The starting design is a 64-residue minibinder that rests two helices against the response regulator ArlR from Bacillota. All structures and effects described here come from computation, and none from experiment.

Target sequence: MRVLIVEDHIDVASVIEAALLDERFETEVCHNGRTGLERALDASYDVMILDIMLPDVSGHYVLKEIRKAGLTTPVLFLTARDSVEDRVIGLDYGADDYLTKPFDVAELLARVRALSRRKGSIFQEDQIAYRRIRMSPQAHDAFVDKNPLHLTVKEYELLEYFLVNAEQILTRQQIFYRVWGFNSDSGSAVVDVYVHYVRKKLALYGCDDYVQTVRGVGFMLKES

Starting binder: NDDDEANFNPKEKRFAELMRQLKRVYKKEGKSKTSSYFFQIAEYMAKKSPKLMRIYKRFLKKLQ

This is the structural model for those sequences.
């Protein structure tokens, strides 16, 4: 896990870096917006921590340019407490989260960990993948290694939702709304039926245990 | 002597450098937003290690 830190205050940047290194992240530090932008475009980062107030350009400008270049790197803004306008602008430019200054170091770490878990975004890779499982939008199917699963449309949508949210617990209601929608005549029990169908197809290649039942809650895609 | 920096592992060396940084910031600014960040990370790391906690407590005593 690699984190780009763009913060002009050397001591604040040092604290953020120390906290992330203690949590076994790799770090790179930039002290102005233009350098931060250049590094973000030249290298691959899993999370970017970006101060809005930078000496040369604003953090909003940096985020805008990153998104214009087609990068979907999760961005945590550091912002002044009373800046409602900064939050609105950040959301318009595609910021993923924010943290007001002065911040709690433990809270910063929690937000970085949460953002790093979104790493499997569709826009970061040629295809969505988790371990041996890969989605193919062109084929409307998934593969375990080189073997097609021959998914139906609903099975494809279900497995895609699991891969996008790998290692997160998804409730039956969340899955139902995502795959069948709010206005479906089906009951949420259909989720269990389709999880069984997907498990059965995964079992042909020894991956059925990836889809774990969380009793009383829902399901999770996680390799055991 | 376990507290000799020559015997520190990489995490312990990083903590020692963090304490030197905190000392410089505290001497310059006293209790400030910046020194508060350093105290927070120092406490966060020290809670995980009895050795770091001893080093941290010794540091706090010297600040008095």
């Amino acid at each position: 896990m690699r984190v780009l830190i763009v913060e002009d205050h050397i001591d604040v940047a040092s604290v953020i870096e120390a906290a992330l290194l203690d949590e076994r992240f790799e770090t790179e530090v930039c002290h102005n917006g233009r350098t931060g932008l250049e590094r973000a475009l030249d290298a691959s980062y899993d999370v970017m921590i970006l101060d809005i107030m930078l000496p040369d350009v604003s953090g909003h400008y940096v985020l805008k340019e990153i998104r214009k270049a087609g990068l979907t790197t999760p961005v945590l803004f550091l912002t002044a407490r009373d800046s409602v306008e900064d939050r609105v602008i950040g959301l318009d430019y595609g910021a993923d989260d924010y943290l007001t200054k002065p911040f709690d170091v433990a809270e910063l770490l929690a937000r970085v960990r949460a953002l790093s878990r979104r790493k499997g975004s569709i826009f970061q890779e040629d295809q969505i993948a988790y371990r041996r499982i890969r989605m193919s939008p062109q084929a409307h199917d998934a593969f375990v290694d080189k073997n097609p699963l021959h998914l139906t449309v609903k099975e494809y949508e279900l497995l895609e939702y699991f891969l996008v949210n790998a290692e997160q617990i998804l409730t039956r209601q969340q899955i139902f709304y995502r795959v069948w929608g709010f206005n479906s005549d089906s009951g949420s029990a259909v989720v269990d039926v389709y999880v069984h169908y997907v498990r059965k197809k995964l079992a042909l290649y020894g991956c059925d245990d990836y889809v774990q039942t969380v009793r009383g809650v829902g399901f999770m895609l996680k390799e055991s | 002597n376990d507290d000799d920096e020559a015997n520190f592992n990489p995490k312990e060396k990083r903590f020692a450098e963090l304490m030197r940084q905190l000392k410089r910031v505290y001497k310059k600014e006293g209790k400030s937003k910046t020194s508060s960040y350093f105290f927070q990370i120092a406490e966060y790391m020290a809670k995980k290690s009895p050795k770091l906690m001893r080093i941290y407590k010794r540091f706090l005593k010297k600040l008095q």

The binder's second helix makes most of the contacts. Its Tyr37, Phe38 and Ile41 cover a largely nonpolar target patch that includes Val12, Val15, Ala18, Ala19, Pro102 and Phe103. Binder Tyr37 and Gln40 hydrogen-bond to the target backbone, while Tyr44, Met45 and Lys48 meet the target around its acidic Asp22 and Glu23. Each mutant is compared with the reference, the best design up to that point, and mutations always name binder residues.

Is Lys33Glu predicted to improve on the reference? Yes, it is an improvement. In the second helix, lysine has no stable contact, whereas glutamate lies against target Pro102. The pose shifts, and binder Arg24 gains a salt bridge to target Asp11. Removing a positive charge near target Lys101 may be what helps. This mutant becomes the reference.

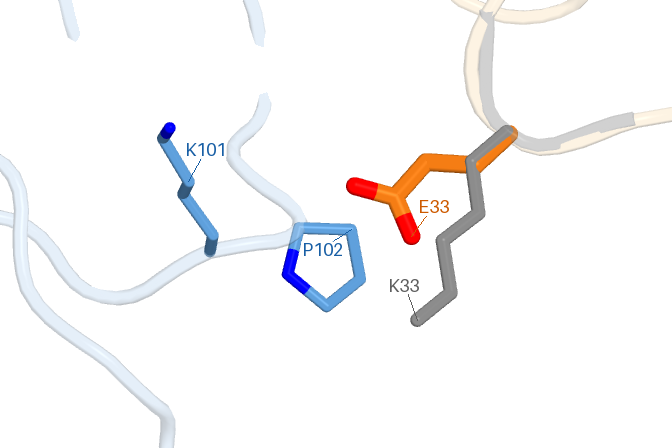
Lys33Glu beside target Lys101 and Pro102, with the old side chain gray, the new one orange and target residues blue. These views use one predicted model apiece and draw its polar contacts as dashes; some don't hold up in repeat predictions, and the text doesn't count them.

How should Phe38Leu affect affinity? Predicted affinity decreases. The second-helix phenylalanine spans target Asp11 and Val15, but leucine reaches only Val15. A new hydrogen bond from binder Gln21 to target Asp11 apparently cannot replace the ring's broad coverage.

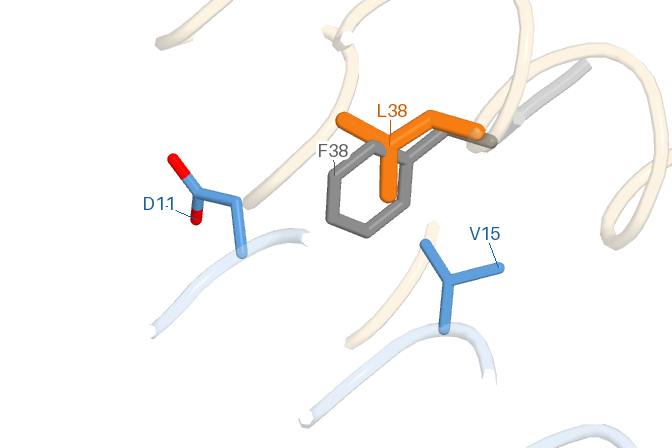
Phe38Leu with target Asp11 and Val15.

Is binding preserved, improved or reduced following Glu33Val? It is predicted to be preserved. Valine only grazes target Pro102, so neither glutamate's charge nor its closer packing seems essential. The reference keeps Glu33.

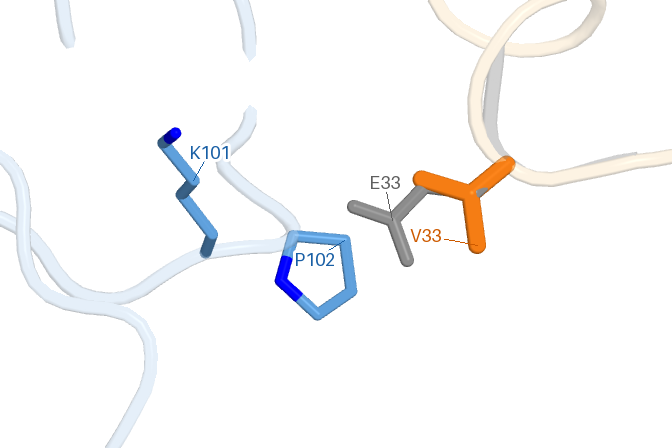
Glu33Val with target Lys101 and Pro102.

What is the verdict on Ile41Phe? Unfavourable, with weaker modelled binding. In the middle of the interface, isoleucine contacts target Val15, Ala18 and Ala19; phenylalanine trades Val15 for Val105. Contacts rearrange around it: binder Gln21 and Thr34 gain hydrogen bonds, but Arg24 loses its salt bridge and Gln40 its packing on target Val105. The ring is probably too bulky here.

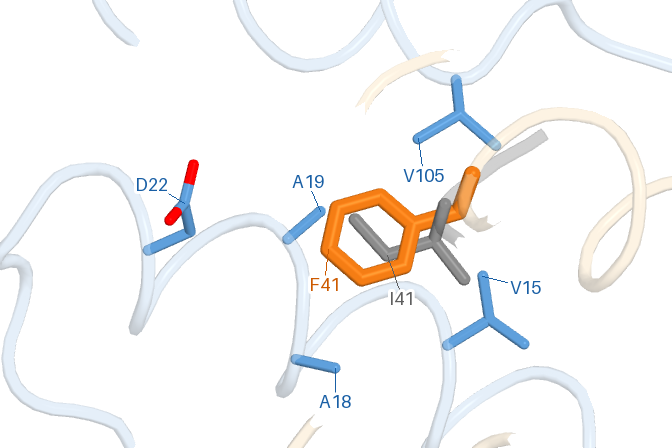
Ile41Phe among target Val15, Ala18, Ala19, Asp22 and Val105.

In which direction does Lys48Ala shift affinity? Sharply downward, by the prediction. The second-helix lysine forms salt bridges with target Asp22 and Glu23, while short, uncharged alanine holds no contact. Binder Ile41 also slips off target Val15, suggesting that the charge pairing steadies the helix.

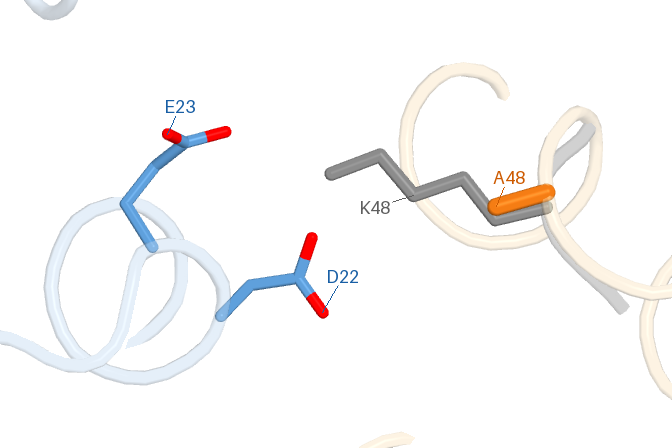
Lys48Ala with target Asp22 and Glu23.

Does Val25Tyr make this a better binder? No, it is predicted to be a much worse one. The first-helix valine hardly reaches target Asp11. Tyrosine does pack against it, but binder Arg24 loses its salt bridge to that same aspartate, perhaps crowded out by the ring.

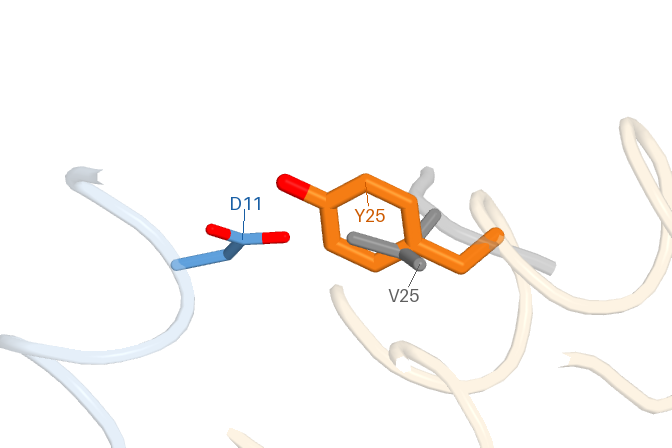
Val25Tyr with target Asp11.

Would Met45Gln be expected to improve on the reference? No, it is a large step backward. Both side chains lie against target Asp22, but one helical turn away, binder Ile41 loses target Val15 and Ala18. Nonpolar methionine may support that neighbouring packing in a way a polar amide cannot.

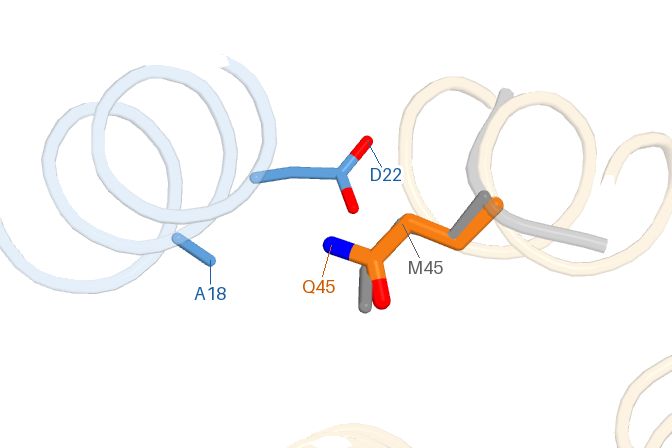
Met45Gln with target Ala18 and Asp22.

What effect does Ile41Val have on affinity? Computed affinity increases. Valine, one carbon smaller, keeps target Val15, Ala18 and Ala19 and adds Val105. The pose shifts, bringing binder Tyr37 onto target Val105 and binder Val25 onto target Asp11. The smaller side chain seems to let the helix settle better, even though binder Thr34 leaves that aspartate and the like-charged Glu29 approaches it. This mutant becomes the reference.

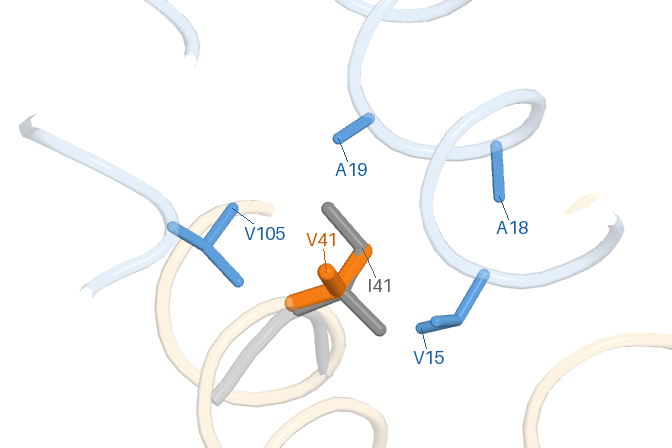
Ile41Val among target Val15, Ala18, Ala19 and Val105.

Does Leu18Gln preserve, improve or reduce binding? Modelled binding is reduced. The first-helix leucine just brushes target Val15 and Ala18, while glutamine packs against Ala18 and hydrogen-bonds to target Ser14. However, the pose moves, separating binder Tyr37 from target Val105 and binder Val41 from target Ala18. The new bond seems a poor exchange for that central packing.

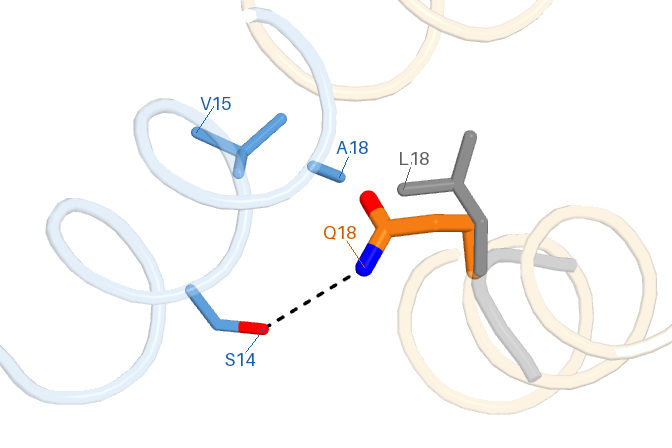
Leu18Gln with target Ser14, Val15 and Ala18.

How is Gln40Arg judged? Very unfavourably, with much weaker binding predicted. Glutamine both packs against target Val105 and hydrogen-bonds to its backbone. The longer arginine bonds to the backbone of target Phe103 instead. The pose shifts, and again binder Tyr37 loses target Val105 and binder Val41 loses target Ala18. Glutamine's reach and amide group appear to hold this helix in register.

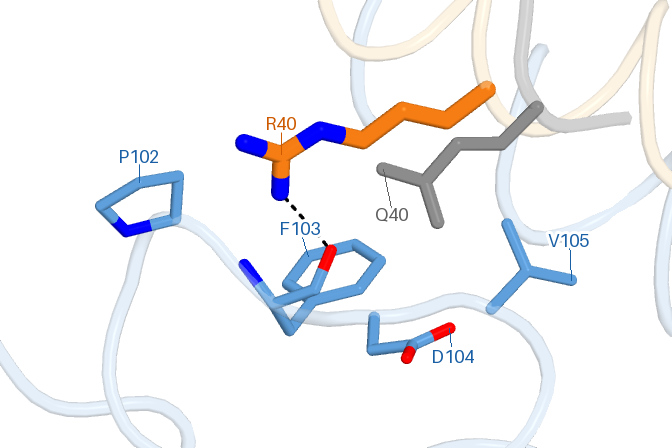
Gln40Arg with target Pro102, Phe103, Asp104 and Val105.

Which way does Val25Ile move affinity? Neither way; predicted affinity is about unchanged. Both residues rest on target Asp11, and this modest enlargement is tolerated. A shift in pose takes binder Glu29 away from the aspartate, without evident benefit. The reference keeps Val25.

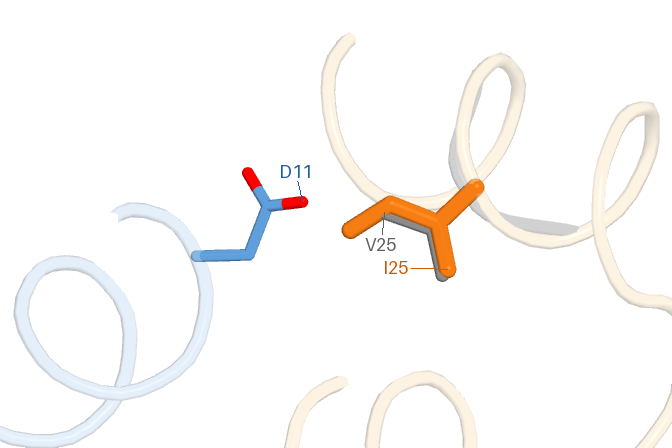
Val25Ile with target Asp11, the old binder laid onto the new pose.

Does Tyr44Met give a better binder? Yes, in the prediction it does. The second-helix tyrosine contacts target Glu23 and Leu109, hydrogen-bonding to the former. Methionine gives up Glu23 and lies against target Val105 and Leu109. A flexible, nonpolar chain plausibly fits these two hydrophobic residues well enough to outweigh the lost bond. This mutant becomes the reference.

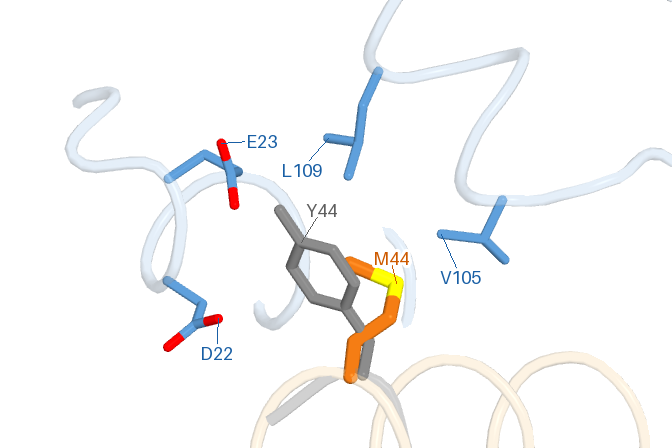
Tyr44Met with target Asp22, Glu23, Val105 and Leu109.

Is Phe38Pro a predicted improvement on the reference? No, it falls far behind. Like leucine, proline keeps target Val15 but loses Asp11. Binder Leu18 gains target Ala18, but binder Val25 leaves target Asp11 and binder Tyr37 leaves target Pro102. Besides removing the aromatic ring, proline lacks a backbone NH and may distort the helix.

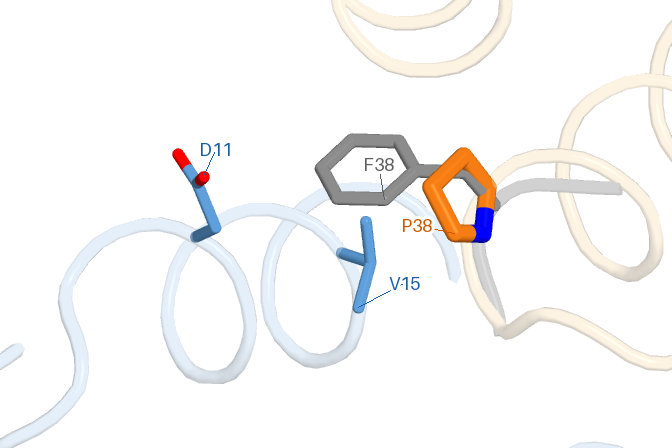
Phe38Pro with target Asp11 and Val15.

What does Val41Ile do to affinity? Predicted affinity decreases. The restored isoleucine contacts target Ala18 and Ala19 but lacks valine's hold on target Val15 and Val105, and binder Met44 loses target Leu109. The preference for the smaller residue thus survives the change at position 44.

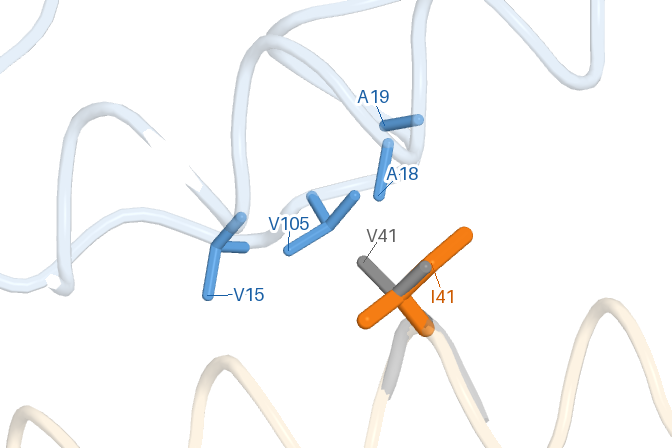
Val41Ile among target Val15, Ala18, Ala19 and Val105.

After Glu33Pro, is binding preserved, improved or reduced? Computed binding is preserved. Proline sits against target Pro102 as glutamate does. With glutamate, valine and proline all comparable, the earlier gain likely came from removing lysine. The reference keeps Glu33.

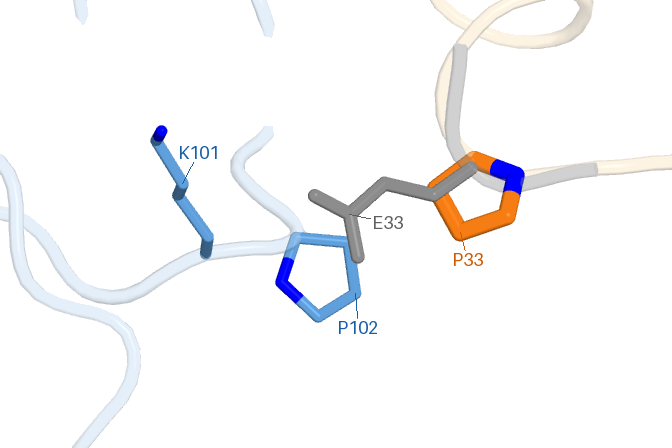
Glu33Pro with target Lys101 and Pro102.

What verdict does Lys48Ile receive? Strongly unfavourable, with far weaker binding expected. Isoleucine loses the salt bridges to target Asp22 and Glu23 and finds no lasting contact. Since it fails as alanine does, nonpolar bulk appears to be no substitute for a long, positively charged side chain.

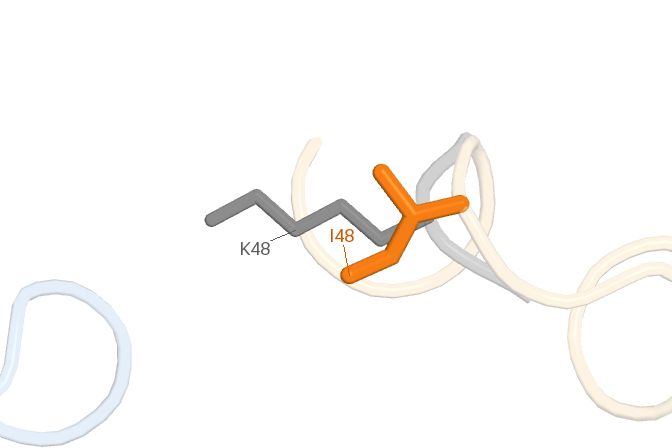
Lys48Ile, with the old binder laid onto the new pose and no target residue close enough to be drawn.

The best design overall is Lys33Glu/Ile41Val/Tyr44Met. It is predicted to bind far better than the starting design, with a confidently modelled interface.

Final binder: NDDDEANFNPKEKRFAELMRQLKRVYKKEGKSETSSYFFQVAEMMAKKSPKLMRIYKRFLKKLQ

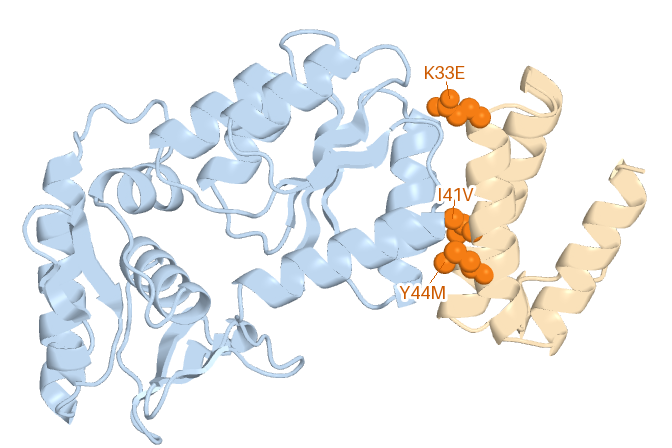
The whole final complex, with the target pale blue, the binder pale orange and the side chains that differ from the start shown as orange spheres.

For this target, the predictions favour a helix fitted closely over the nonpolar surface of Val15, Ala18, Ala19, Val105 and Leu109. On the binder, that means a small valine at 41, a broad aromatic ring at 38, and methionines at 44 and 45. Binder Tyr37, never mutated, has the widest spread of contacts. The favoured polar anchors are binder Gln40 on the backbone of target Val105 and binder Lys48 against target Asp22 and Glu23, with binder Arg24 also pairing with target Asp11. Position 33 accepts varied side chains, and position 25 takes valine or isoleucine.

The predictions disfavour lysine at binder position 33, large rings at 25 or 41, leucine or proline at 38, arginine at 40 and loss of the charge at 48. They also argue against glutamine at 18 or 45, where a polar side chain comes at the expense of the central packing.